# Minibinder edits at an interface with 7,8-dihydroneopterin aldolase

The target is bacterial 7,8-dihydroneopterin aldolase.

Target sequence: MRDQPLDEIQIRDLLLRCVIGINDWERDIKQDVLINVTLYADLSAACASDHITDTIDYFTLCERISAHVEGSEHLLVEAMAEHLAGLCLEDPRVVRCRVSVEKPGALRFAQSVGVAIHRSRD

Starting binder sequence: QSKKEAEQELKKDLDDLYKDYRKKLKQAAKDFIEDMKKAGKGDEKARRTIRQAHQRRVRTILEQYLRALRKAYQKFESQ

Structure prediction before any mutation:
């Protein structure tokens, strides 16, 4: 069954530092993670009303993402991505999200290495 | 030389690169605030130009930082 496309809110290229990775040397240094988030929601009410209460507070979401990541010591980027997806879905108006967490420059043959996950309310 | 020495060198390199990156961002933010004050409230063309130039400057700072990160990891892996 074909659904109407949802509107998108994008947080692009949020660069943060934290402890991340399974290697012993990684447990004692801060490394960059590059985060991209897409929230899928119906934004028509906010588009029509121009009222802040009719939209998702993506500025506060950015602050919460930053606080978690900078204070975290995840072993896996997958676990970090899962936690961030949980934050994204706290507002019930978010139908689904895509969360990407990458480690830029950390792998010898790639520009970056990371994961992207999709999580739905439904 | 040793794995421990290489790891400590990487940590120092990454910390130094991050400090430089943050310093450049702070200066860019400071310059942006000054430019917006000089343009004044009523000159929306100038303000738009200043915002666009700031955005480009921040992107350049980020791109240079990411290139330097790659070099630091590559140096680490070659040891």
């Amino acid at each position: 069954m074909r659904d109407q496309p949802l509107d998108e809110i994008q947080i692009r290229d949020l660069l943060l530092r934290c402890v991340i990775g399974i290697n012993d040397w990684e447990r004692d240094i801060k490394q960059d993670v590059l985060i991209n988030v897409t929230l899928y929601a119906d934004l028509s009410a906010a588009c029509a009303s121009d009222h802040i209460t009719d939209t998702i507070d993506y500025f506060t979401l950015c602050e919460r993402i930053s606080a978690h990541v900078e204070g975290s010591e995840h072993l896996l980027v997958e676990a970090m991505a899962e936690h961030l997806a949980g934050l994204c879905l706290e507002d019930p108006r978010v139908v689904r999200c895509r969360v990407s967490v990458e480690k830029p420059g950390a792998l010898r043959f790639a520009q970056s290495v990371g994961v992207a996950i999709h999580r739905s309310r439904d | 030389q040793s794995k421990k020495e290489a790891e400590q060198e990487l940590k120092k390199d990454l910390d130094d690169l991050y400090k430089d990156y943050r310093k450049k961002l702070k200066q860019a933010a400071k310059d942006f605030i000054e430019d917006m004050k000089k343009a004044g409230k009523g000159d929306e063309k100038a303000r738009r130009t200043i915002r666009q130039a700031h955005q480009r400057r921040v992107r350049t700072i980020l791109e240079q930082y990411l290139r330097a990160l790659r070099k630091a990891y590559q140096k680490f892996e070659s040891q």

All structures and binding changes described here are computational predictions, not experimental observations.

## The surfaces around target Arg17 and Gly105

The first variant carries Y18D in binder helix 1, where Tyr18 lies against target Arg17. It ranks about level with the parent sequence, meaning the best design so far, which stays unchanged. Asp18 keeps the contact with Arg17 and adds a salt bridge, while binder Leu69 gains contact with target Pro104. The charge pair may simply make up for the lost aromatic surface.

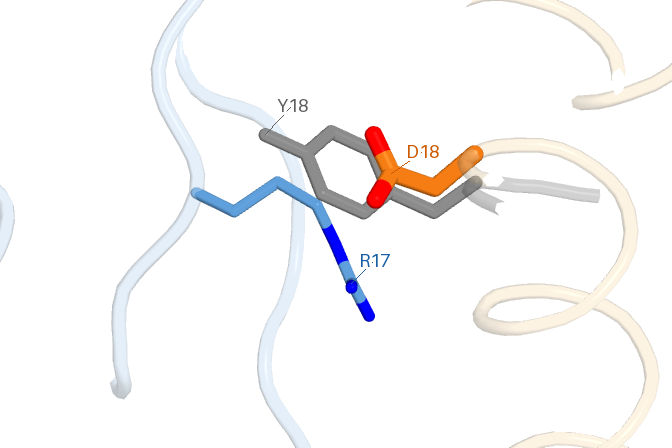
Y18D beside target Arg17, with the old side chain in gray, the new one in orange and the target in blue. Throughout, dashed lines are the polar contacts of just the one model drawn; the description keeps to bonds found in a majority of the models.

L14A shortens a helix 1 leucine that only grazes target Arg17, Ile29 and Lys30. The edit is predicted to be damaging and is dropped. The variant cannot be placed reliably on the target, so its contacts are unknown. Leucine may fill space or support neighboring side chains in a way that its light contacts understate.

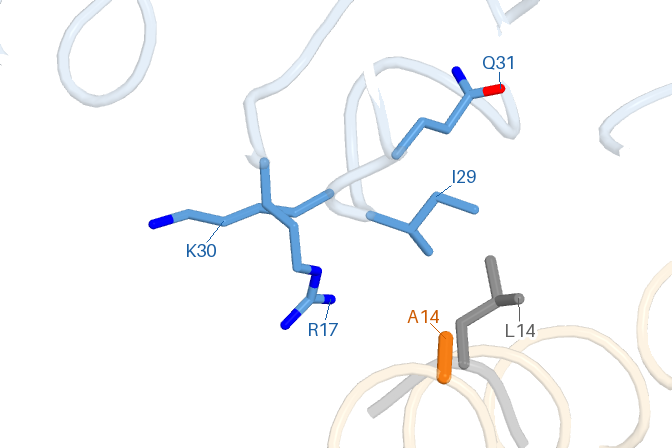
L14A with target Arg17, Ile29, Lys30 and Gln31.

In binder helix 2, R70T replaces an arginine that brushes target Gly105 and Gln111. Predicted affinity is essentially unchanged, and the edit is not kept. Thr70 stays in marginal contact with Gly105, and binder Gln74 gains a hydrogen bond to the backbone of target Arg108. The long, positive side chain appears to contribute little here.

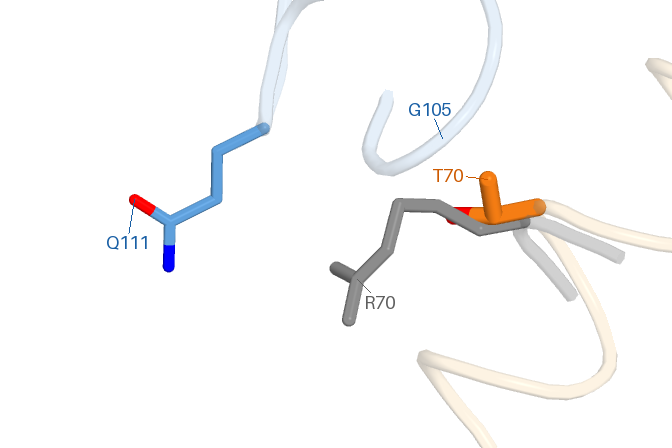
R70T near target Gly105 and Gln111.

D15Y puts an aromatic ring in place of the helix 1 aspartate that forms a salt bridge with target Arg17. This variant ranks lower than the parent sequence and yields no dependable binding geometry. Tyrosine cannot supply the negative charge, so loss of the salt bridge is a likely cause.

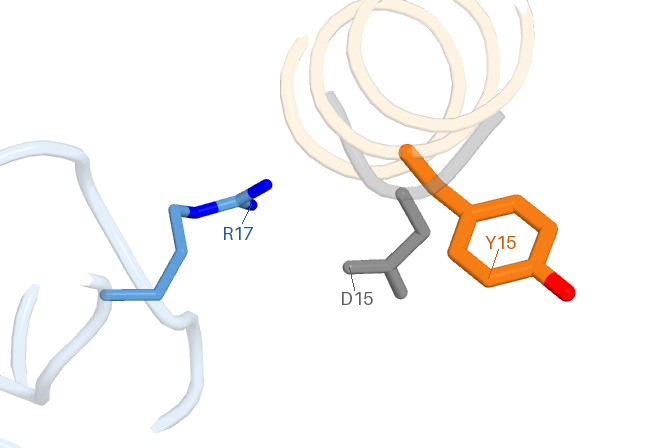
D15Y opposite target Arg17.

D15K exchanges the same partner of target Arg17 for a lysine. Predicted affinity is lower, and the binder keeps Asp15. The placement of this variant is also uncertain, although a lysine could repel the arginine. Taken together, the neutral and positive replacements suggest that the negative charge is what matters.

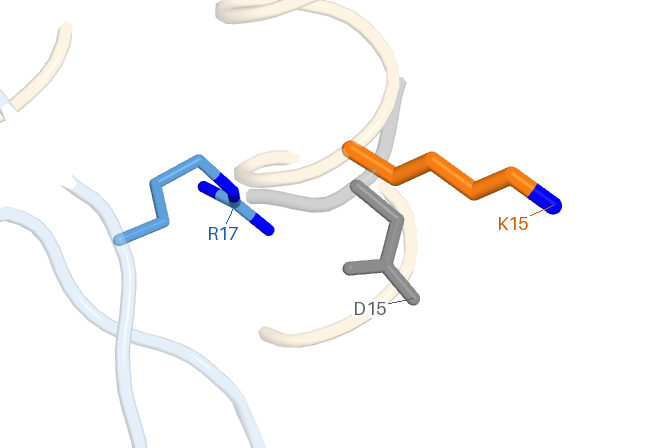
D15K opposite target Arg17.

## The target's Ala106–Arg108 loop and the strand surface

E77F, near the end of binder helix 2, replaces a glutamate that makes only glancing contact with target Ala106 and Arg108. The edit is predicted to be advantageous, and this variant becomes the parent sequence. Phe77 rests against target Trp25, Ala106 and Arg108. Its broad, nonpolar ring probably covers surface between the tryptophan and the loop that glutamate leaves exposed.

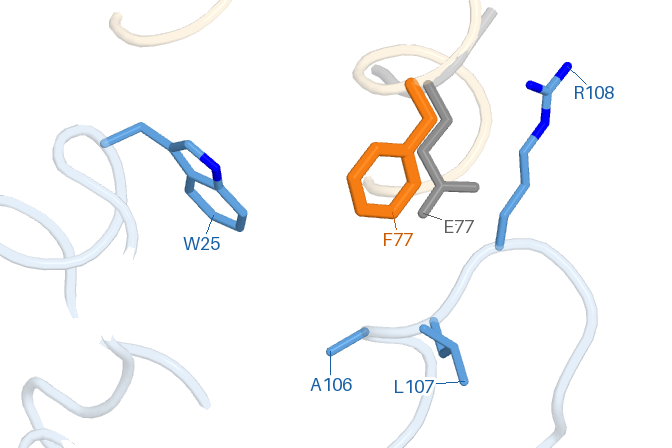
E77F among target Trp25, Ala106, Leu107 and Arg108.

Y18F removes the hydroxyl from the helix 1 tyrosine that leans on target Arg17. The change is predicted to be tolerated, with no gain, so Tyr18 stays. Phe18 holds the same contact, which suggests that the hydroxyl adds little in this parent sequence.

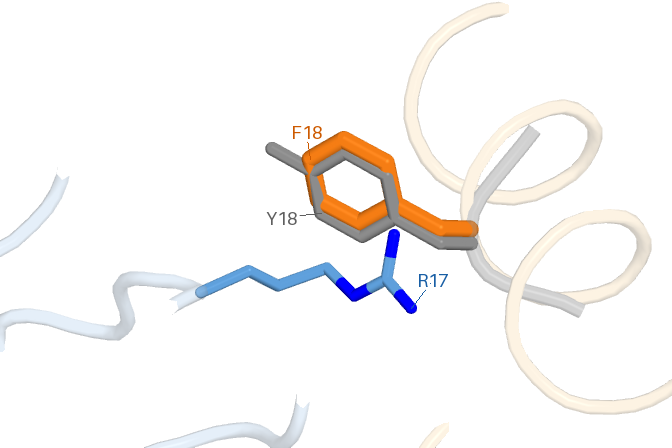
Y18F alongside target Arg17.

F77R substitutes arginine for the binder ring that contacts target Trp25, Ala106 and Arg108. The variant ranks lower and is set aside. Arg77 hydrogen bonds to the backbone of target Gly105 and Ala106 and still meets Arg108, but it does not engage Trp25. Binder Leu10 also loses contact with target Ile29. The new hydrogen bonds apparently do not repay the lost aromatic packing.

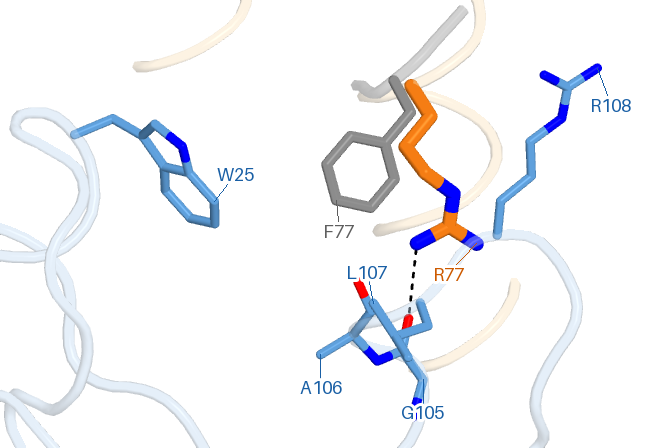
F77R with target Trp25 and the loop from Gly105 to Arg108.

R70E reverses the charge of binder Arg70, which in this parent sequence just reaches target Gln111. The ranking hardly moves, and Arg70 remains. Glu70 only skims target Gly105. With positive, neutral and negative residues all faring alike, this position seems peripheral to the interface.

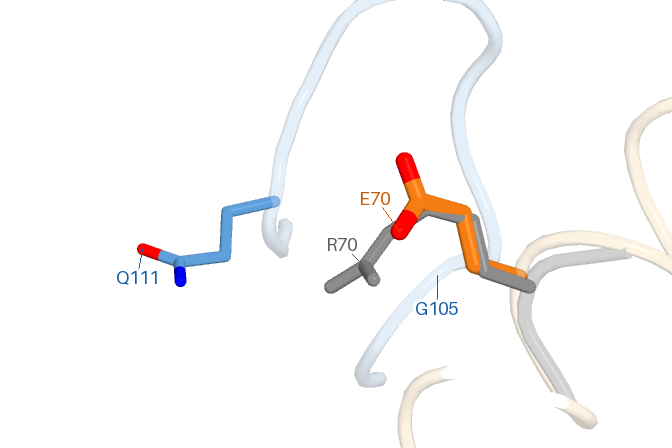
R70E near target Gly105 and Gln111.

L25M alters a helix 1 leucine that has no persistent contact with the target. Predicted affinity stays about the same, and the edit is not adopted. Met25 makes no lasting contact either, so exchanging one hydrophobic side chain for another probably leaves the binding surface undisturbed.

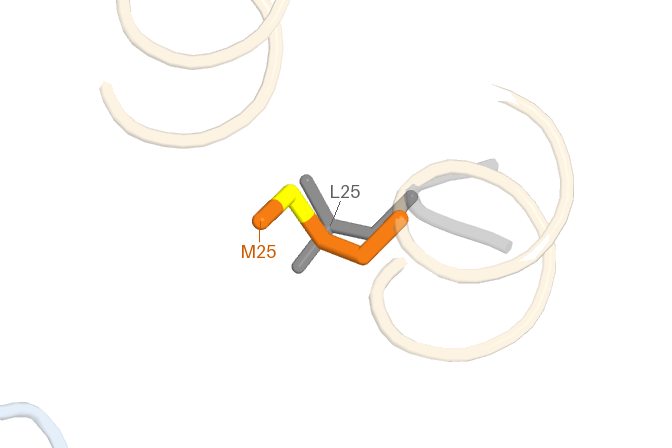
L25M in the binder, with no target residue near enough to be drawn.

L69H introduces a polar ring in helix 2, where Leu69 sits against Asp32 on a target strand. The variant ranks far lower, and the parent sequence keeps its leucine. No trustworthy arrangement of the complex emerges. One possible reason is that the site needs leucine's shape and nonpolar surface, even though the neighboring target residue is charged.

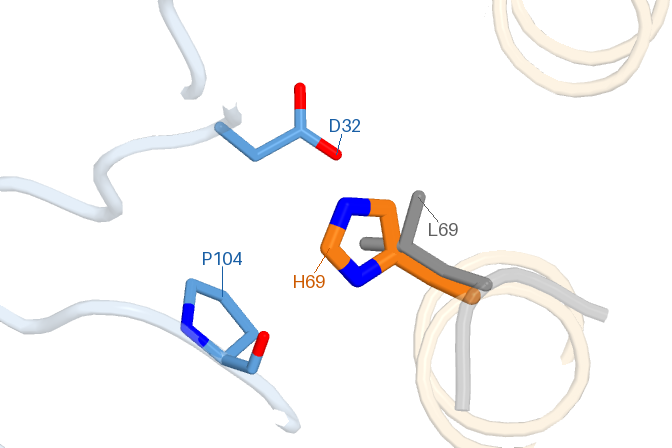
L69H with target Asp32 and Pro104.

F77L trades the binder ring lying against target Trp25, Ala106 and Arg108 for a smaller, aliphatic side chain. This edit is predicted to be damaging and is not retained. Leu77 contacts target Leu107 and Arg108 but gives up Trp25 and Ala106. Elsewhere, binder Arg70 settles against target Gly105, and binder Leu10 parts from target Ile29. Hydrophobic character alone seems insufficient without the ring's reach and flat face.

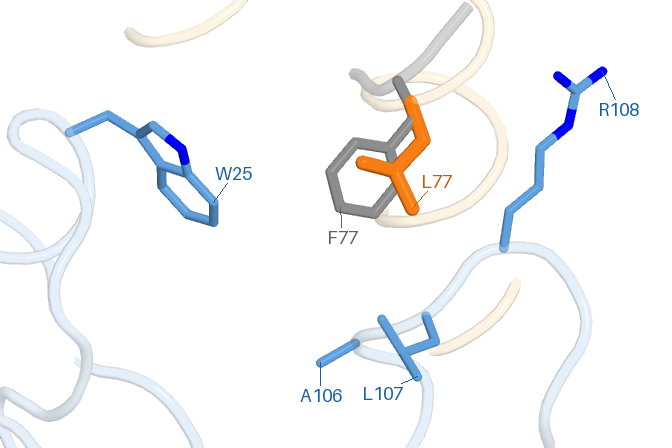
F77L among target Trp25, Ala106, Leu107 and Arg108.

F77N places a short amide where binder Phe77 meets target Trp25, Ala106 and Arg108. Predicted affinity is lower, so Phe77 is carried forward. Asn77 makes only faint contact with Ala106 and Arg108, much as the original glutamate does. Of the residues tried here, only phenylalanine packs against Trp25 as well as the loop, which may account for its advantage.

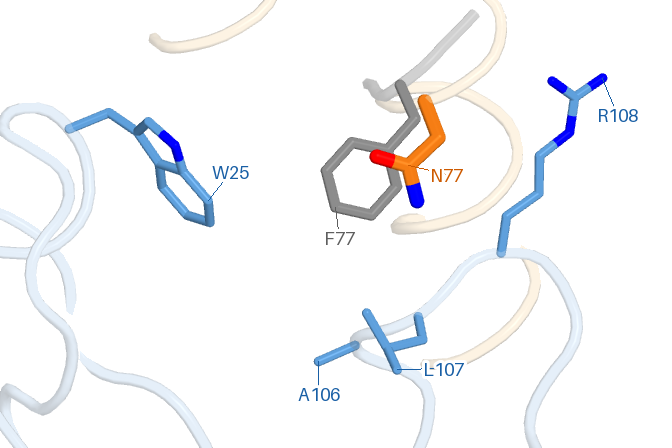
F77N with target Trp25, Ala106, Leu107 and Arg108.

## The target's Trp25–Asp32 segment and Leu15

E7F replaces a glutamate, early in binder helix 1, that lies along target Trp25. The edit is predicted to be tolerated but brings no advantage, and the parent sequence stands. Phe7 contacts target Trp25, Asp28 and Ile29. Binder Lys11 gains a salt bridge with Asp28, and binder Leu14 and Leu62 gain contact with target Ile29 and Asp13, respectively. Binder Leu10, however, loses Trp25, so the ring may redistribute packing more than it strengthens it.

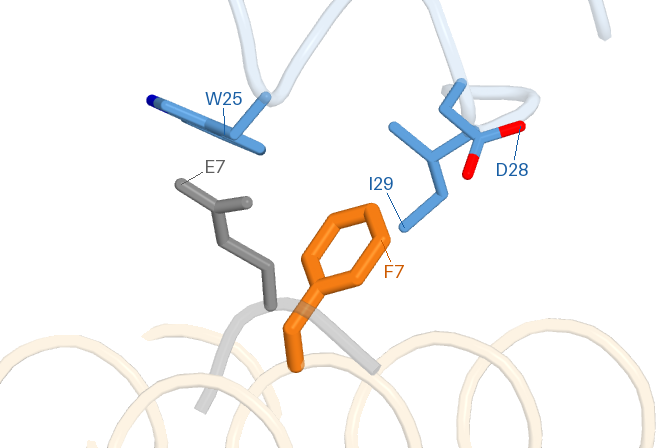
E7F beside target Trp25, Asp28 and Ile29.

L14E puts a carboxylate in place of the binder leucine that lightly contacts target Arg17, Ile29 and Lys30. Predicted affinity is much lower, and the edit is discarded. The variant has no well-defined bound position. Despite the positive residues nearby, the site appears to need nonpolar bulk: alanine removes it, and glutamate may add the cost of partly burying a charge.

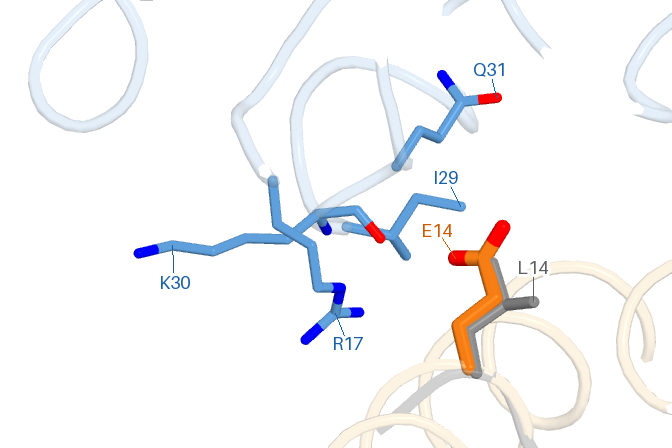
L14E, overlaid on the earlier design's pose, with target Arg17, Ile29, Lys30 and Gln31.

Y65R changes the helix 2 tyrosine that rests on target Leu15 and hydrogen bonds to target Asp32. The variant ranks lower and is not taken forward. Arg65 keeps the Leu15 contact and forms a salt bridge with Asp32, but it also brings its positive charge close to target Arg17. Binder Phe77 loses contact with target Trp25 as well. Repulsion from Arg17 plausibly outweighs the new charge pair.

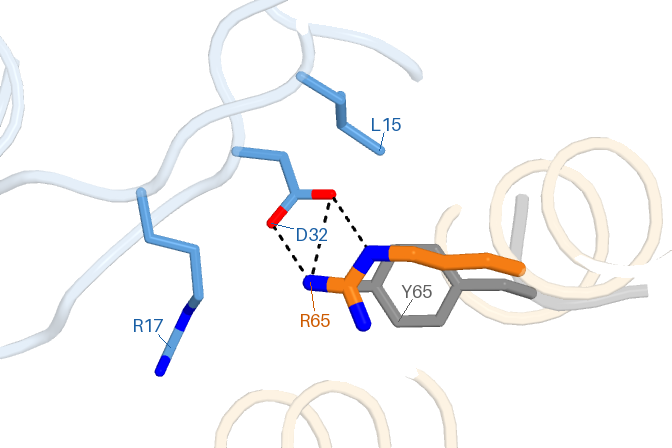
Y65R with target Leu15, Arg17 and Asp32.

K11I puts a branched, hydrophobic residue in helix 1, where Lys11 lies against target Ile29. The edit is predicted to be damaging, and Lys11 stays. Ile11 still contacts Ile29, while binder Leu62 and Leu69 gain contact with target Asp13 and Pro104, respectively. These contacts do not explain the result, although the lysine's charge may be useful near target Asp28.

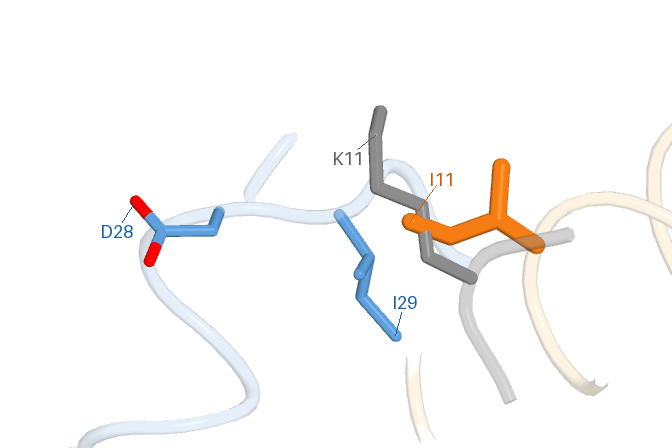
K11I near target Asp28 and Ile29.

Y65H substitutes a smaller ring for binder Tyr65, which contacts target Leu15 and shares a hydrogen bond with target Asp32. The variant ranks far higher and becomes the parent sequence. His65 preserves both interactions. Binder Tyr18 now lies against target Leu15 and hydrogen bonds to its backbone, and binder Leu14 meets target Gln31, while binder Leu10 loses target Ile29. The compact histidine may let helix 1 settle more closely on the target strands, without placing a full positive charge beside Arg17 as arginine does.

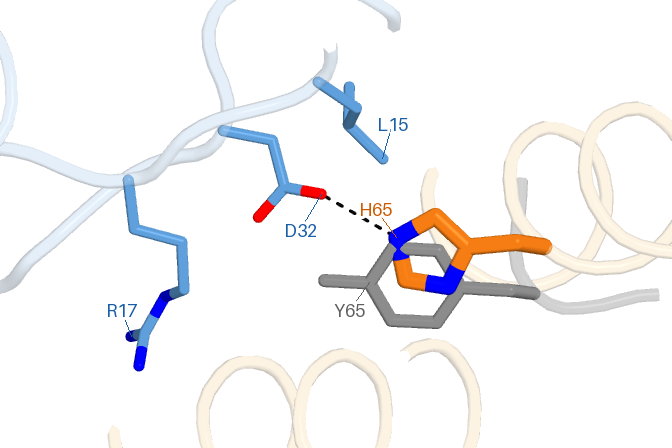
Y65H with target Leu15, Arg17 and Asp32.

## The interface as a whole

The best design overall combines E77F and Y65H. It ranks far higher than the starting binder, and its interface is predicted with confidence.

Final binder sequence: QSKKEAEQELKKDLDDLYKDYRKKLKQAAKDFIEDMKKAGKGDEKARRTIRQAHQRRVRTILEQHLRALRKAYQKFFSQ

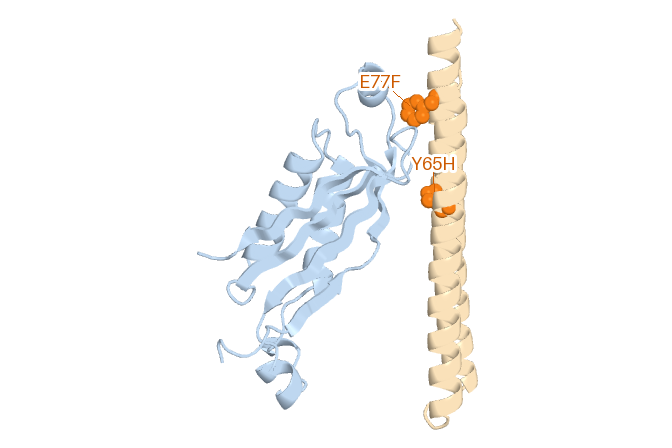
The final complex, with the target in pale blue, the binder in pale orange and the side chains changed by E77F and Y65H as orange spheres.

Along the target strands, the predictions favor a negative charge at binder position 15 to pair with target Arg17, and a compact, hydrogen-bonding ring at position 65 to meet target Leu15 and Asp32. They also favor leucine at binder positions 14 and 69. In the final model, Leu14 lies against target Gln31, and Leu69 against target Asp32 and Pro104. At binder position 11, beside target Ile29, lysine is preferred to isoleucine for reasons that remain unclear.

At the target loop, the predictions favor phenylalanine at binder position 77 over the charged, polar and aliphatic residues tried. In the final model it contacts target Ala106 and Arg108, while target Trp25 is covered by binder Glu7, Leu10 and Phe76. Binder Tyr73 hydrogen bonds to target Gln31 and rests on Gly105 and Ala106. Binder Tyr21, Leu62 and Leu66 meet target Leu15, Asp13 and Pro104, respectively. Apart from Glu7, these supporting residues are never edited, so their side-chain preferences are untested.

Binder positions 7, 18, 25 and 70 tolerate the replacements tried, although the edits at 18 precede the backbone hydrogen bond that Tyr18 makes in the final design. The predictions disfavor shrinking or charging Leu14, removing the charge of Asp15, putting histidine at 69, and placing arginine at 65 near target Arg17. An added salt bridge or hydrogen bond does not by itself raise predicted affinity at this site; the favored side chains appear to be those whose size and shape suit the surrounding surface while existing polar contacts stay intact.